The target is a CENP-V/GFA domain-containing protein from Chaetomiaceae.

Target sequence: MGCADDSKARSLEPRGQDVGIPPCPPLSAAINISWVRSNGDTYGTPYAAPPFSGDEPAPAGFEDGKTYHGSCHCGAVTTAVRVKGSLEDGTYDGRLMECNCSYCRTGGFVWIYPQSNQLAIQGRDNLSYYKFGNTIWRKLFCKTCGVYIGSEVNPDLTAEEIAALPEMYQQFRTNHINTQPLNLRLINGLDVKSLKPLRGDGWSKQDPPYVYP

Starting nanobody, numbered sequentially along the chain: QVQLVESGGGSVQAGGSLRLSCAASGNIRDLNALGWFRQAPGKEREGVAALNRFLLLNYYADSVKGRFTVSLDNAKNTVYLQMNSLKPEDTALYYCAAVEQVDTNDYLDPSEYDYWGQGTQVTVSA

All structures and binding outcomes described here come from computation, and none has been measured.

Round 1 applies p.Leu57Phe to the binder's CDR2, where leucine rests against the target's helical residues Met168, Gln171 and Phe172. Predicted affinity falls, and the starting design remains the running best. The variant cannot be placed reliably on the target, so its contacts are unknown. A rigid aromatic ring may be too bulky for this spot.

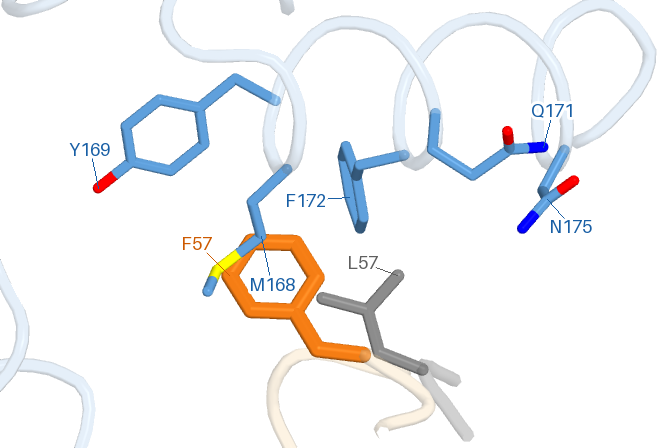
The p.Leu57Phe mutation near target Met168, Gln171 and Phe172, with the old side chain in gray, the new one in orange and target residues in blue. Each close-up shows one of several predicted models, with close polar atoms joined by dashes; a bond that most other predictions lack is treated as absent in the text.

Round 2 introduces p.Leu56Ser at the neighboring position, where leucine touches the target's Arg95 and His176. The variant is a better predicted binder and becomes the running best. Serine keeps only the Arg95 contact, but the binder's Arg29, Phe54 and Leu55 gain contacts with target Arg199, Lys205 and Met168, respectively. A small polar side chain probably suits these polar neighbors and lets the loop settle.

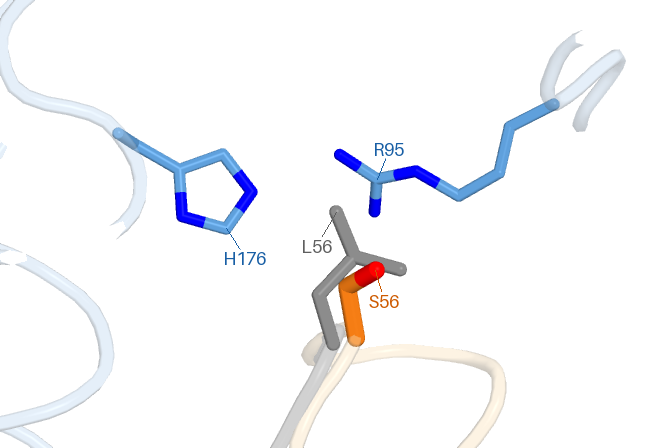
The p.Leu56Ser mutation beside target Arg95 and His176.

In round 3, p.Asn52Asp + p.Ser56Leu changes a CDR2 asparagine with no stable target contact and the serine lying against target Arg95. The design ranks far worse, and no dependable binding mode emerges. Restoring leucine undoes the previous gain, but the starting design had a defined interface with that leucine, so a negative charge at position 52 probably adds harm of its own.

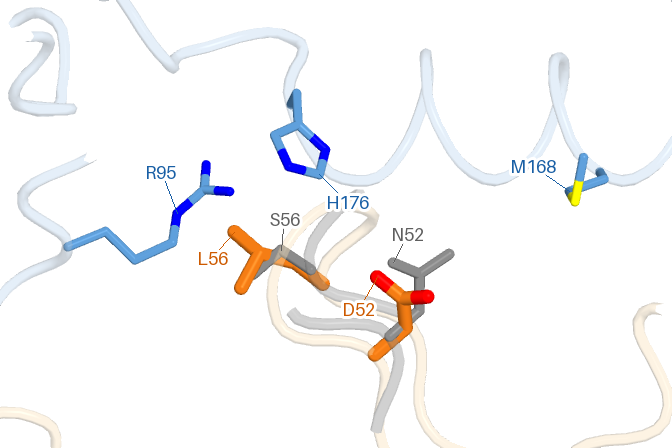
The p.Asn52Asp + p.Ser56Leu mutations, with target Arg95, Met168 and His176.

Round 4 combines p.Phe54Lys + p.Gln101Tyr. The binder's Phe54 sits among target Met97, Cys99, Gly200, Asp201, Gly202 and Lys205, with a backbone hydrogen bond to Arg95, while Gln101 in CDR3 hydrogen-bonds to target Ser204. Predicted affinity falls sharply, and the complex is too uncertain to read. Putting a charge where a ring met sulfur-containing side chains and glycine backbone is plausibly costly, although the two mutations are not separated.

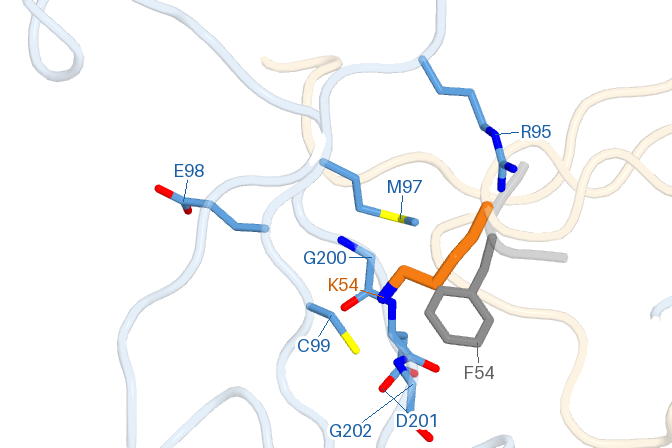
The p.Phe54Lys mutation superimposed on the earlier design's pose, near target Met97, Cys99, Gly200 and Gly202.

Round 5 tests p.Arg29Pro + p.Leu55His. In CDR1, Arg29 forms a salt bridge with target Glu98, touches Lys196, and hydrogen-bonds to the backbones of Pro197 and Arg199, despite the latter's like charge. Leu55 meets the target's Met168, Tyr169 and Phe172. This is a much poorer predicted binder, with no trustworthy placement. Either mutation could be responsible: proline lacks both the charge and a backbone amide hydrogen, and histidine brings polarity to a hydrophobic patch.

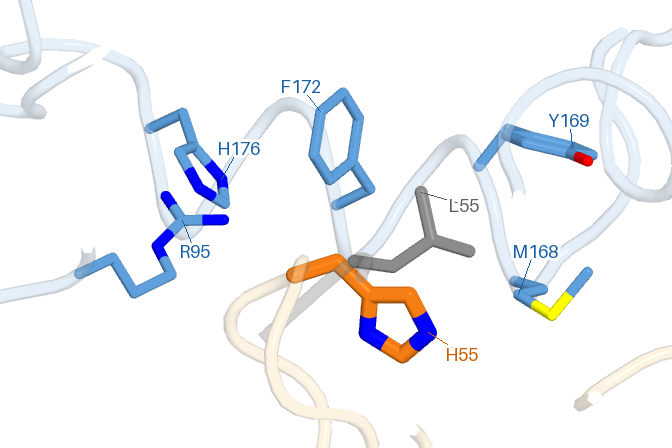
The p.Leu55His mutation superimposed on the earlier design's pose, near target Met168, Tyr169 and Phe172.

Round 6 pairs p.Asn52Val + p.Leu55Trp, replacing the asparagine that has no steady partner and the leucine on that same target patch. The variant ranks worse. Valine makes no lasting contact either, while tryptophan keeps Phe172 but exchanges Met168 and Tyr169 for Gly202 and Lys205. The binder's Asn58 gains a backbone hydrogen bond to target Gln171, but its Asp30 and Asn32 lose some contacts along target residues 199 to 201. The large ring may shift the binder, though valine could also contribute.

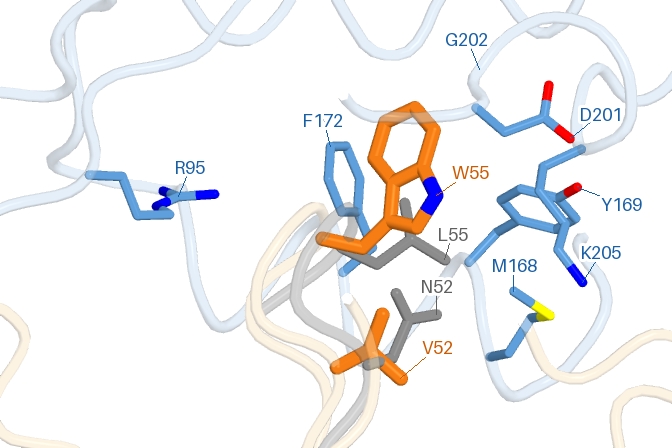
The p.Asn52Val + p.Leu55Trp mutations, with target Met168, Phe172, Gly202 and Lys205.

In round 7, p.Arg53Lys + p.Gln101Asn alters the CDR2 arginine lying against target Leu198 and the glutamine bonded to target Ser204. Predicted affinity falls steeply, leaving no credible arrangement of the complex. Both substitutions preserve the general chemistry while shortening the side chain, which suggests that reach or exact shape matters at one or both sites.

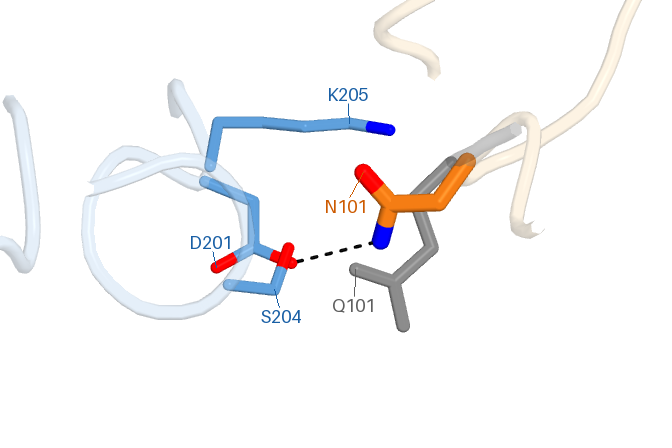
The p.Gln101Asn mutation near target Asp201, Ser204 and Lys205.

Round 8 makes p.Asp30Asn + p.Gln101His, where the CDR1 aspartate forms a salt bridge with target Arg199 and the glutamine bonds to target Ser204. The result is a poorer predicted binder. Asn30 still touches Arg199 but cannot pair with its charge, and His101 contacts and hydrogen-bonds to Asp201 instead of Ser204. The new bond apparently does not repay what is lost.

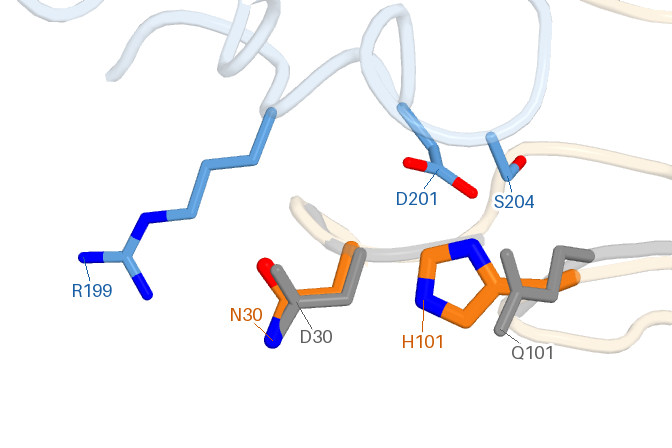
The p.Asp30Asn + p.Gln101His mutations, with target Arg199, Asp201 and Ser204.

Round 9 brings p.Leu55Met + p.Glu100Arg. The leucine contacts target Met168, Tyr169 and Phe172, and the CDR3 glutamate has no consistent partner. Predicted affinity rises, and both mutations enter the running best. Methionine retains the same hydrophobic neighbors, while Arg100 forms a salt bridge with target Asp201. Reversing the charge near that aspartate is an appealing explanation, but a better fit by flexible methionine could matter too.

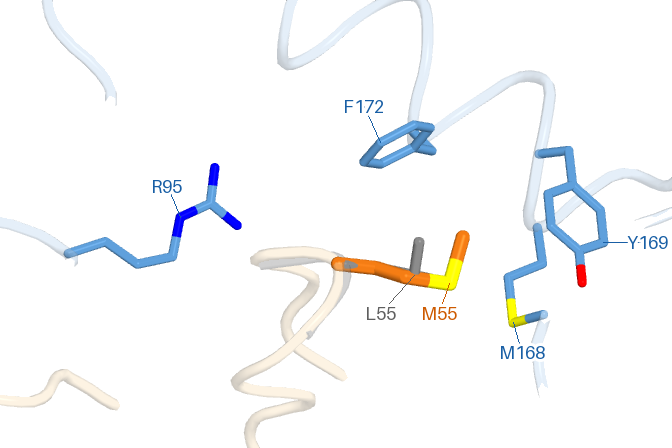
The p.Leu55Met mutation beside target Met168, Tyr169 and Phe172.

Round 10 applies p.Ile28Met + p.Leu31Glu in CDR1, where isoleucine has no stable target contact and leucine only grazes target Leu198. The design ranks better, and the pair is carried forward in the running best. Each new side chain merely brushes Leu198. The binder's Asn27 now touches target Lys196, and its Asp30 loses packing against Arg199 while keeping the salt bridge. These contacts do not readily explain the gain.

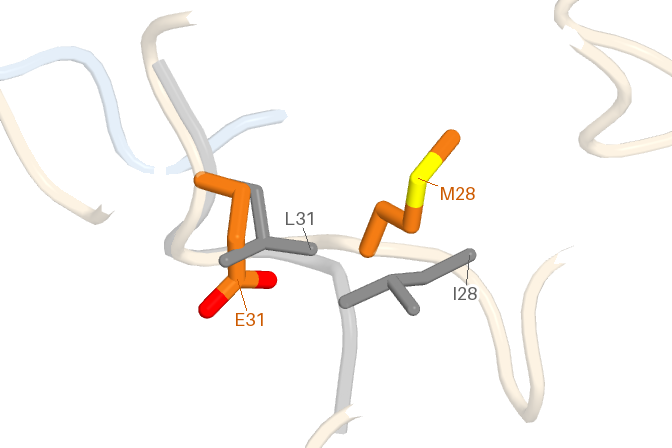
The p.Ile28Met + p.Leu31Glu mutations, with no target residue near enough to be drawn.

In round 11, p.Tyr59Leu + p.Gln101Tyr replaces a CDR2 tyrosine in marginal contact with target Met168 and a glutamine that now touches target Asp201 and Lys205 and hydrogen-bonds to Ser204 and the Asp201 backbone. Predicted affinity falls. Leu59 has no steady contact, and Tyr101 merely leans on Asp201. The binder also loses the Arg100 salt bridge, the Tyr107 hydrogen bond to target Lys205 and the Asn27 contact. The ring at 101 probably disturbs the polar network of CDR3, although its effect is not isolated.

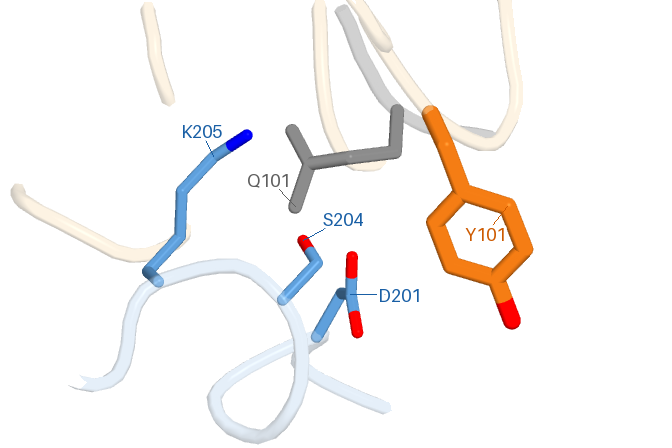
The p.Gln101Tyr mutation near target Asp201, Ser204 and Lys205.

Round 12 tests p.Asp30Ala + p.Asn105Leu. The aspartate pairs with target Arg199, while Asn105 in CDR3 touches target Met168 and hydrogen-bonds to Lys205. The variant ranks far worse, and its position on the target is unresolved. Neither new side chain can make the polar interaction of its predecessor, so the binder may lose its hold in CDR1 and CDR3 at once.

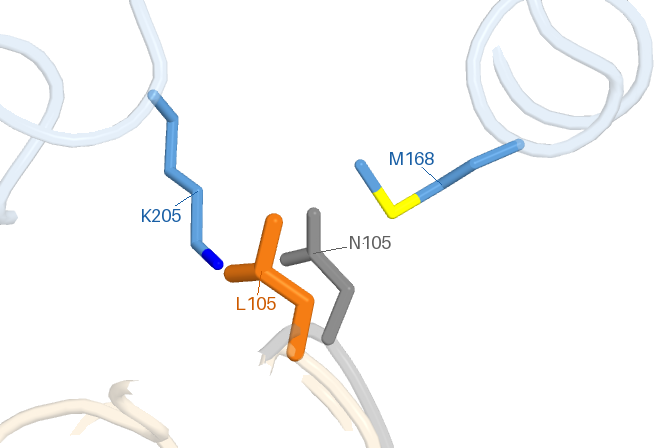
The p.Asn105Leu mutation superimposed on the earlier design's pose, near target Met168 and Lys205.

Round 13 combines p.Arg29Leu + p.Asp30Asn, changing the residues that form salt bridges with target Glu98 and Arg199, respectively. This design is a poorer predicted binder. Leu29 retains the Lys196 contact and the backbone hydrogen bond with Arg199 but loses Glu98 and Pro197, and Asn30 scarcely reaches Arg199. The binder's Asn27 and Asn32 also lose packing against target Lys196 and Asp201. Backbone pairing thus survives without arginine, while the complementary charges appear to add predicted affinity.

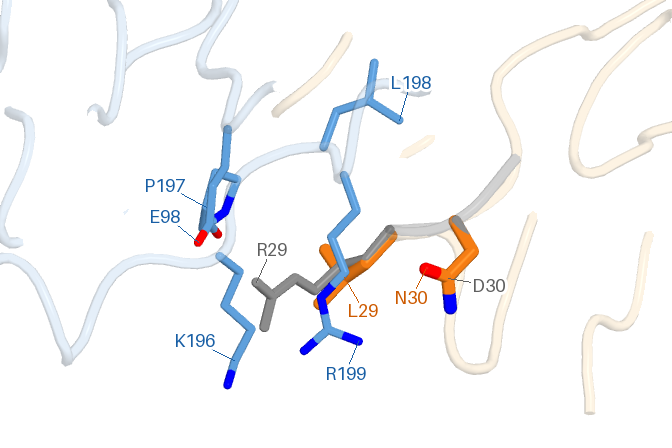
The p.Arg29Leu + p.Asp30Asn mutations, with target Glu98, Lys196, Pro197 and Arg199.

Round 14 makes the single mutation p.Arg53Met, at the arginine resting on target Leu198. Predicted affinity falls. Methionine gives up Leu198 and makes a backbone hydrogen bond to target Arg95, while framework Asn74 gains contact with target Gly94. The binder's Gln101 loses its bond to Ser204, and Asn27 and Asn32 again lose packing. Arginine may help align the whole binder, since a more hydrophobic replacement does not even keep its hydrophobic partner.

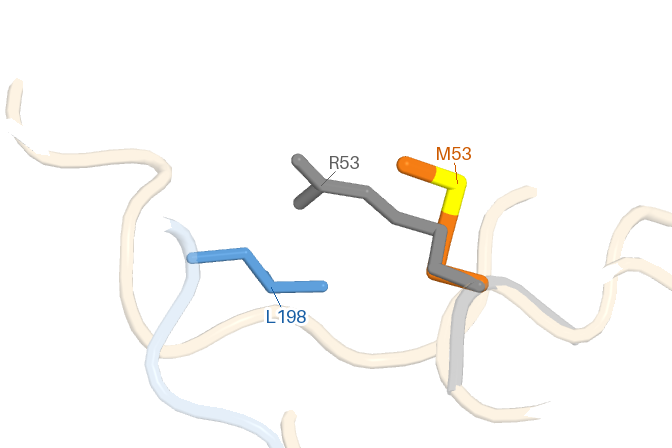
The p.Arg53Met mutation beside target Leu198.

Round 15 applies p.Leu57Phe to the present running best, in which this leucine touches only target Gln171. The design ranks far worse, and again no reliable complex is obtained. The same direction of effect in two backgrounds supports the inference that there is little room for a ring against this target helix.

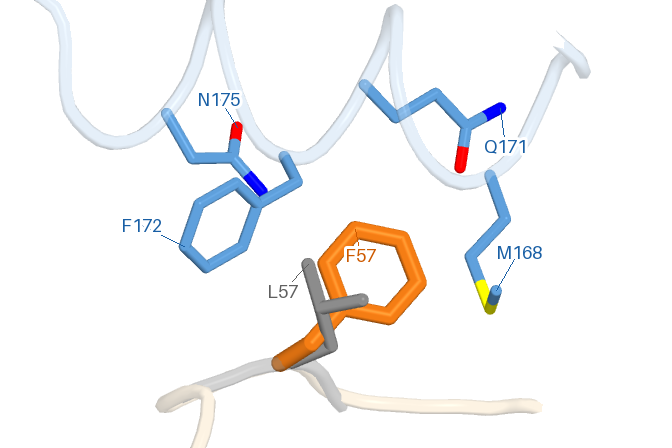
The p.Leu57Phe mutation near target Met168, Gln171, Phe172 and Asn175.

In round 16, p.Arg29Leu + p.Asn32Tyr changes the arginine paired with target Glu98 and a CDR1 asparagine that lies against target Gly200 and Asp201, hydrogen-bonding to the backbones of Arg199 and Asp201. It is a much poorer predicted binder, with no well-defined placement. Because Leu29 still allowed a defined complex in round 13, suspicion falls on tyrosine, which is probably too large to approach the target backbone as asparagine does.

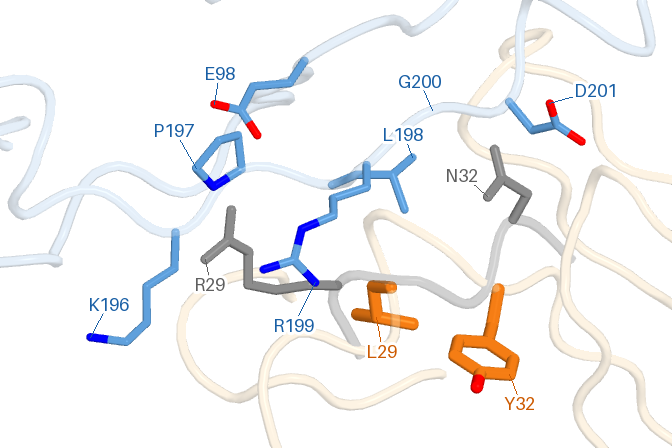
The p.Arg29Leu + p.Asn32Tyr mutations superimposed on the earlier design's pose, with target Glu98, Arg199, Gly200 and Asp201.

Round 17 introduces p.Asn105Met, where asparagine contacts target Met168 and hydrogen-bonds to Lys205. The variant ranks worse. Methionine touches both residues but makes no hydrogen bond, and the binder's Asn27 and Asn32 lose packing against target Lys196 and Asp201. Consistent with the leucine variant in round 12, the site seems to prefer a polar partner for the lysine over added hydrophobic surface.

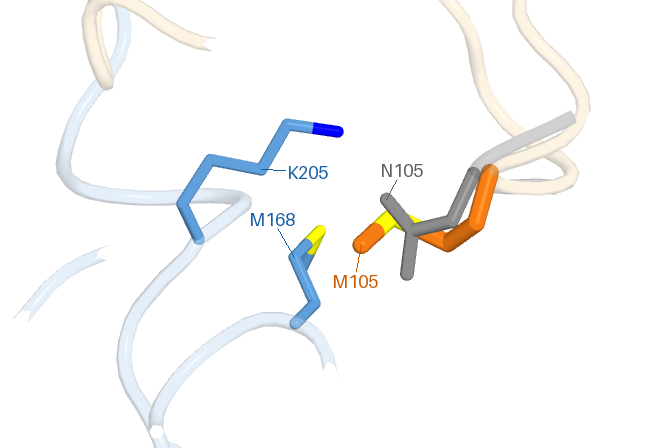
The p.Asn105Met mutation beside target Met168 and Lys205.

Round 18 tests p.Met55Ile, at the methionine lying on target Met168, Tyr169 and Phe172. Predicted affinity falls by a wide margin. Isoleucine keeps Met168 and Phe172 but misses Tyr169, and the binder's Asn27, Phe54 and Gln101 lose their links to target Lys196, Lys205 and Ser204, respectively. Since leucine and methionine both reach Tyr169, branching next to the backbone probably fits this patch poorly.

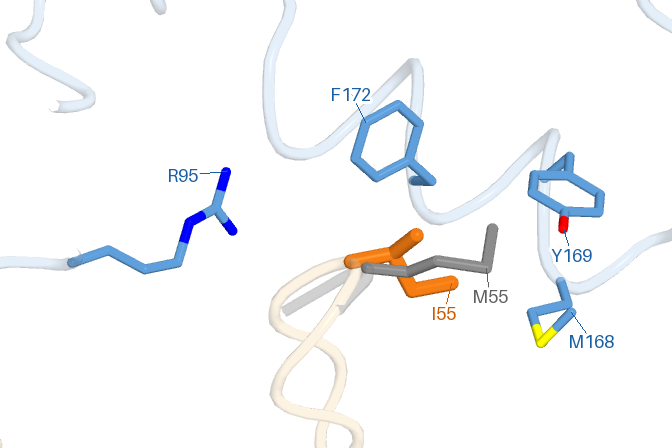
The p.Met55Ile mutation near target Met168, Tyr169 and Phe172.

The best design overall is that of round 10, carrying p.Ile28Met + p.Leu31Glu + p.Leu55Met + p.Leu56Ser + p.Glu100Arg. It ranks far better than the starting nanobody, and its interface is predicted with confidence.

Final sequence: QVQLVESGGGSVQAGGSLRLSCAASGNMRDENALGWFRQAPGKEREGVAALNRFMSLNYYADSVKGRFTVSLDNAKNTVYLQMNSLKPEDTALYYCAAVRQVDTNDYLDPSEYDYWGQGTQVTVSA

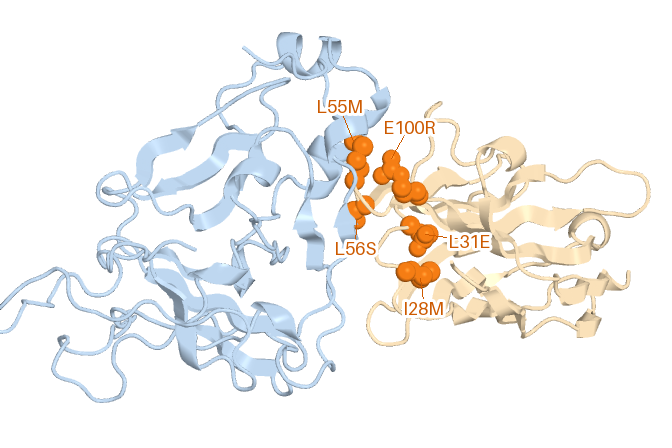
The whole final complex, with the target in pale blue, the binder in pale orange and side chains that differ from the start as orange spheres.

The predictions favor a binder with a hydrophobic CDR2 center between polar contacts from CDR1 and CDR3. In CDR2, they favor aromatic Phe54 against target Met97, Cys99 and Gly200 to Gly202, and a methionine at 55, with leucine also accommodated, across target Met168, Tyr169 and Phe172. Around these, the preference is for arginine at 53, a small polar serine at 56 and leucine at 57.

In CDR1, the preferred Arg29 and Asp30 complement target Glu98 and Arg199, while compact Asn32 bonds to the target backbone. In CDR3, Arg100 pairs with target Asp201, Gln101 reaches Ser204, and Asn105, Tyr107 and the Val102 backbone hydrogen-bond to Lys205. Met28 and Glu31 are favored as a pair, for no evident structural reason.

The clearest things to avoid, each tested alone, are methionine at 53 or 105, isoleucine at 55, leucine at 56 and phenylalanine at 57. Paired mutations argue less directly against removing the charges at 29 and 30, placing rings at 32, 55 or 101, shortening Gln101, and introducing a charge at 52 or 54.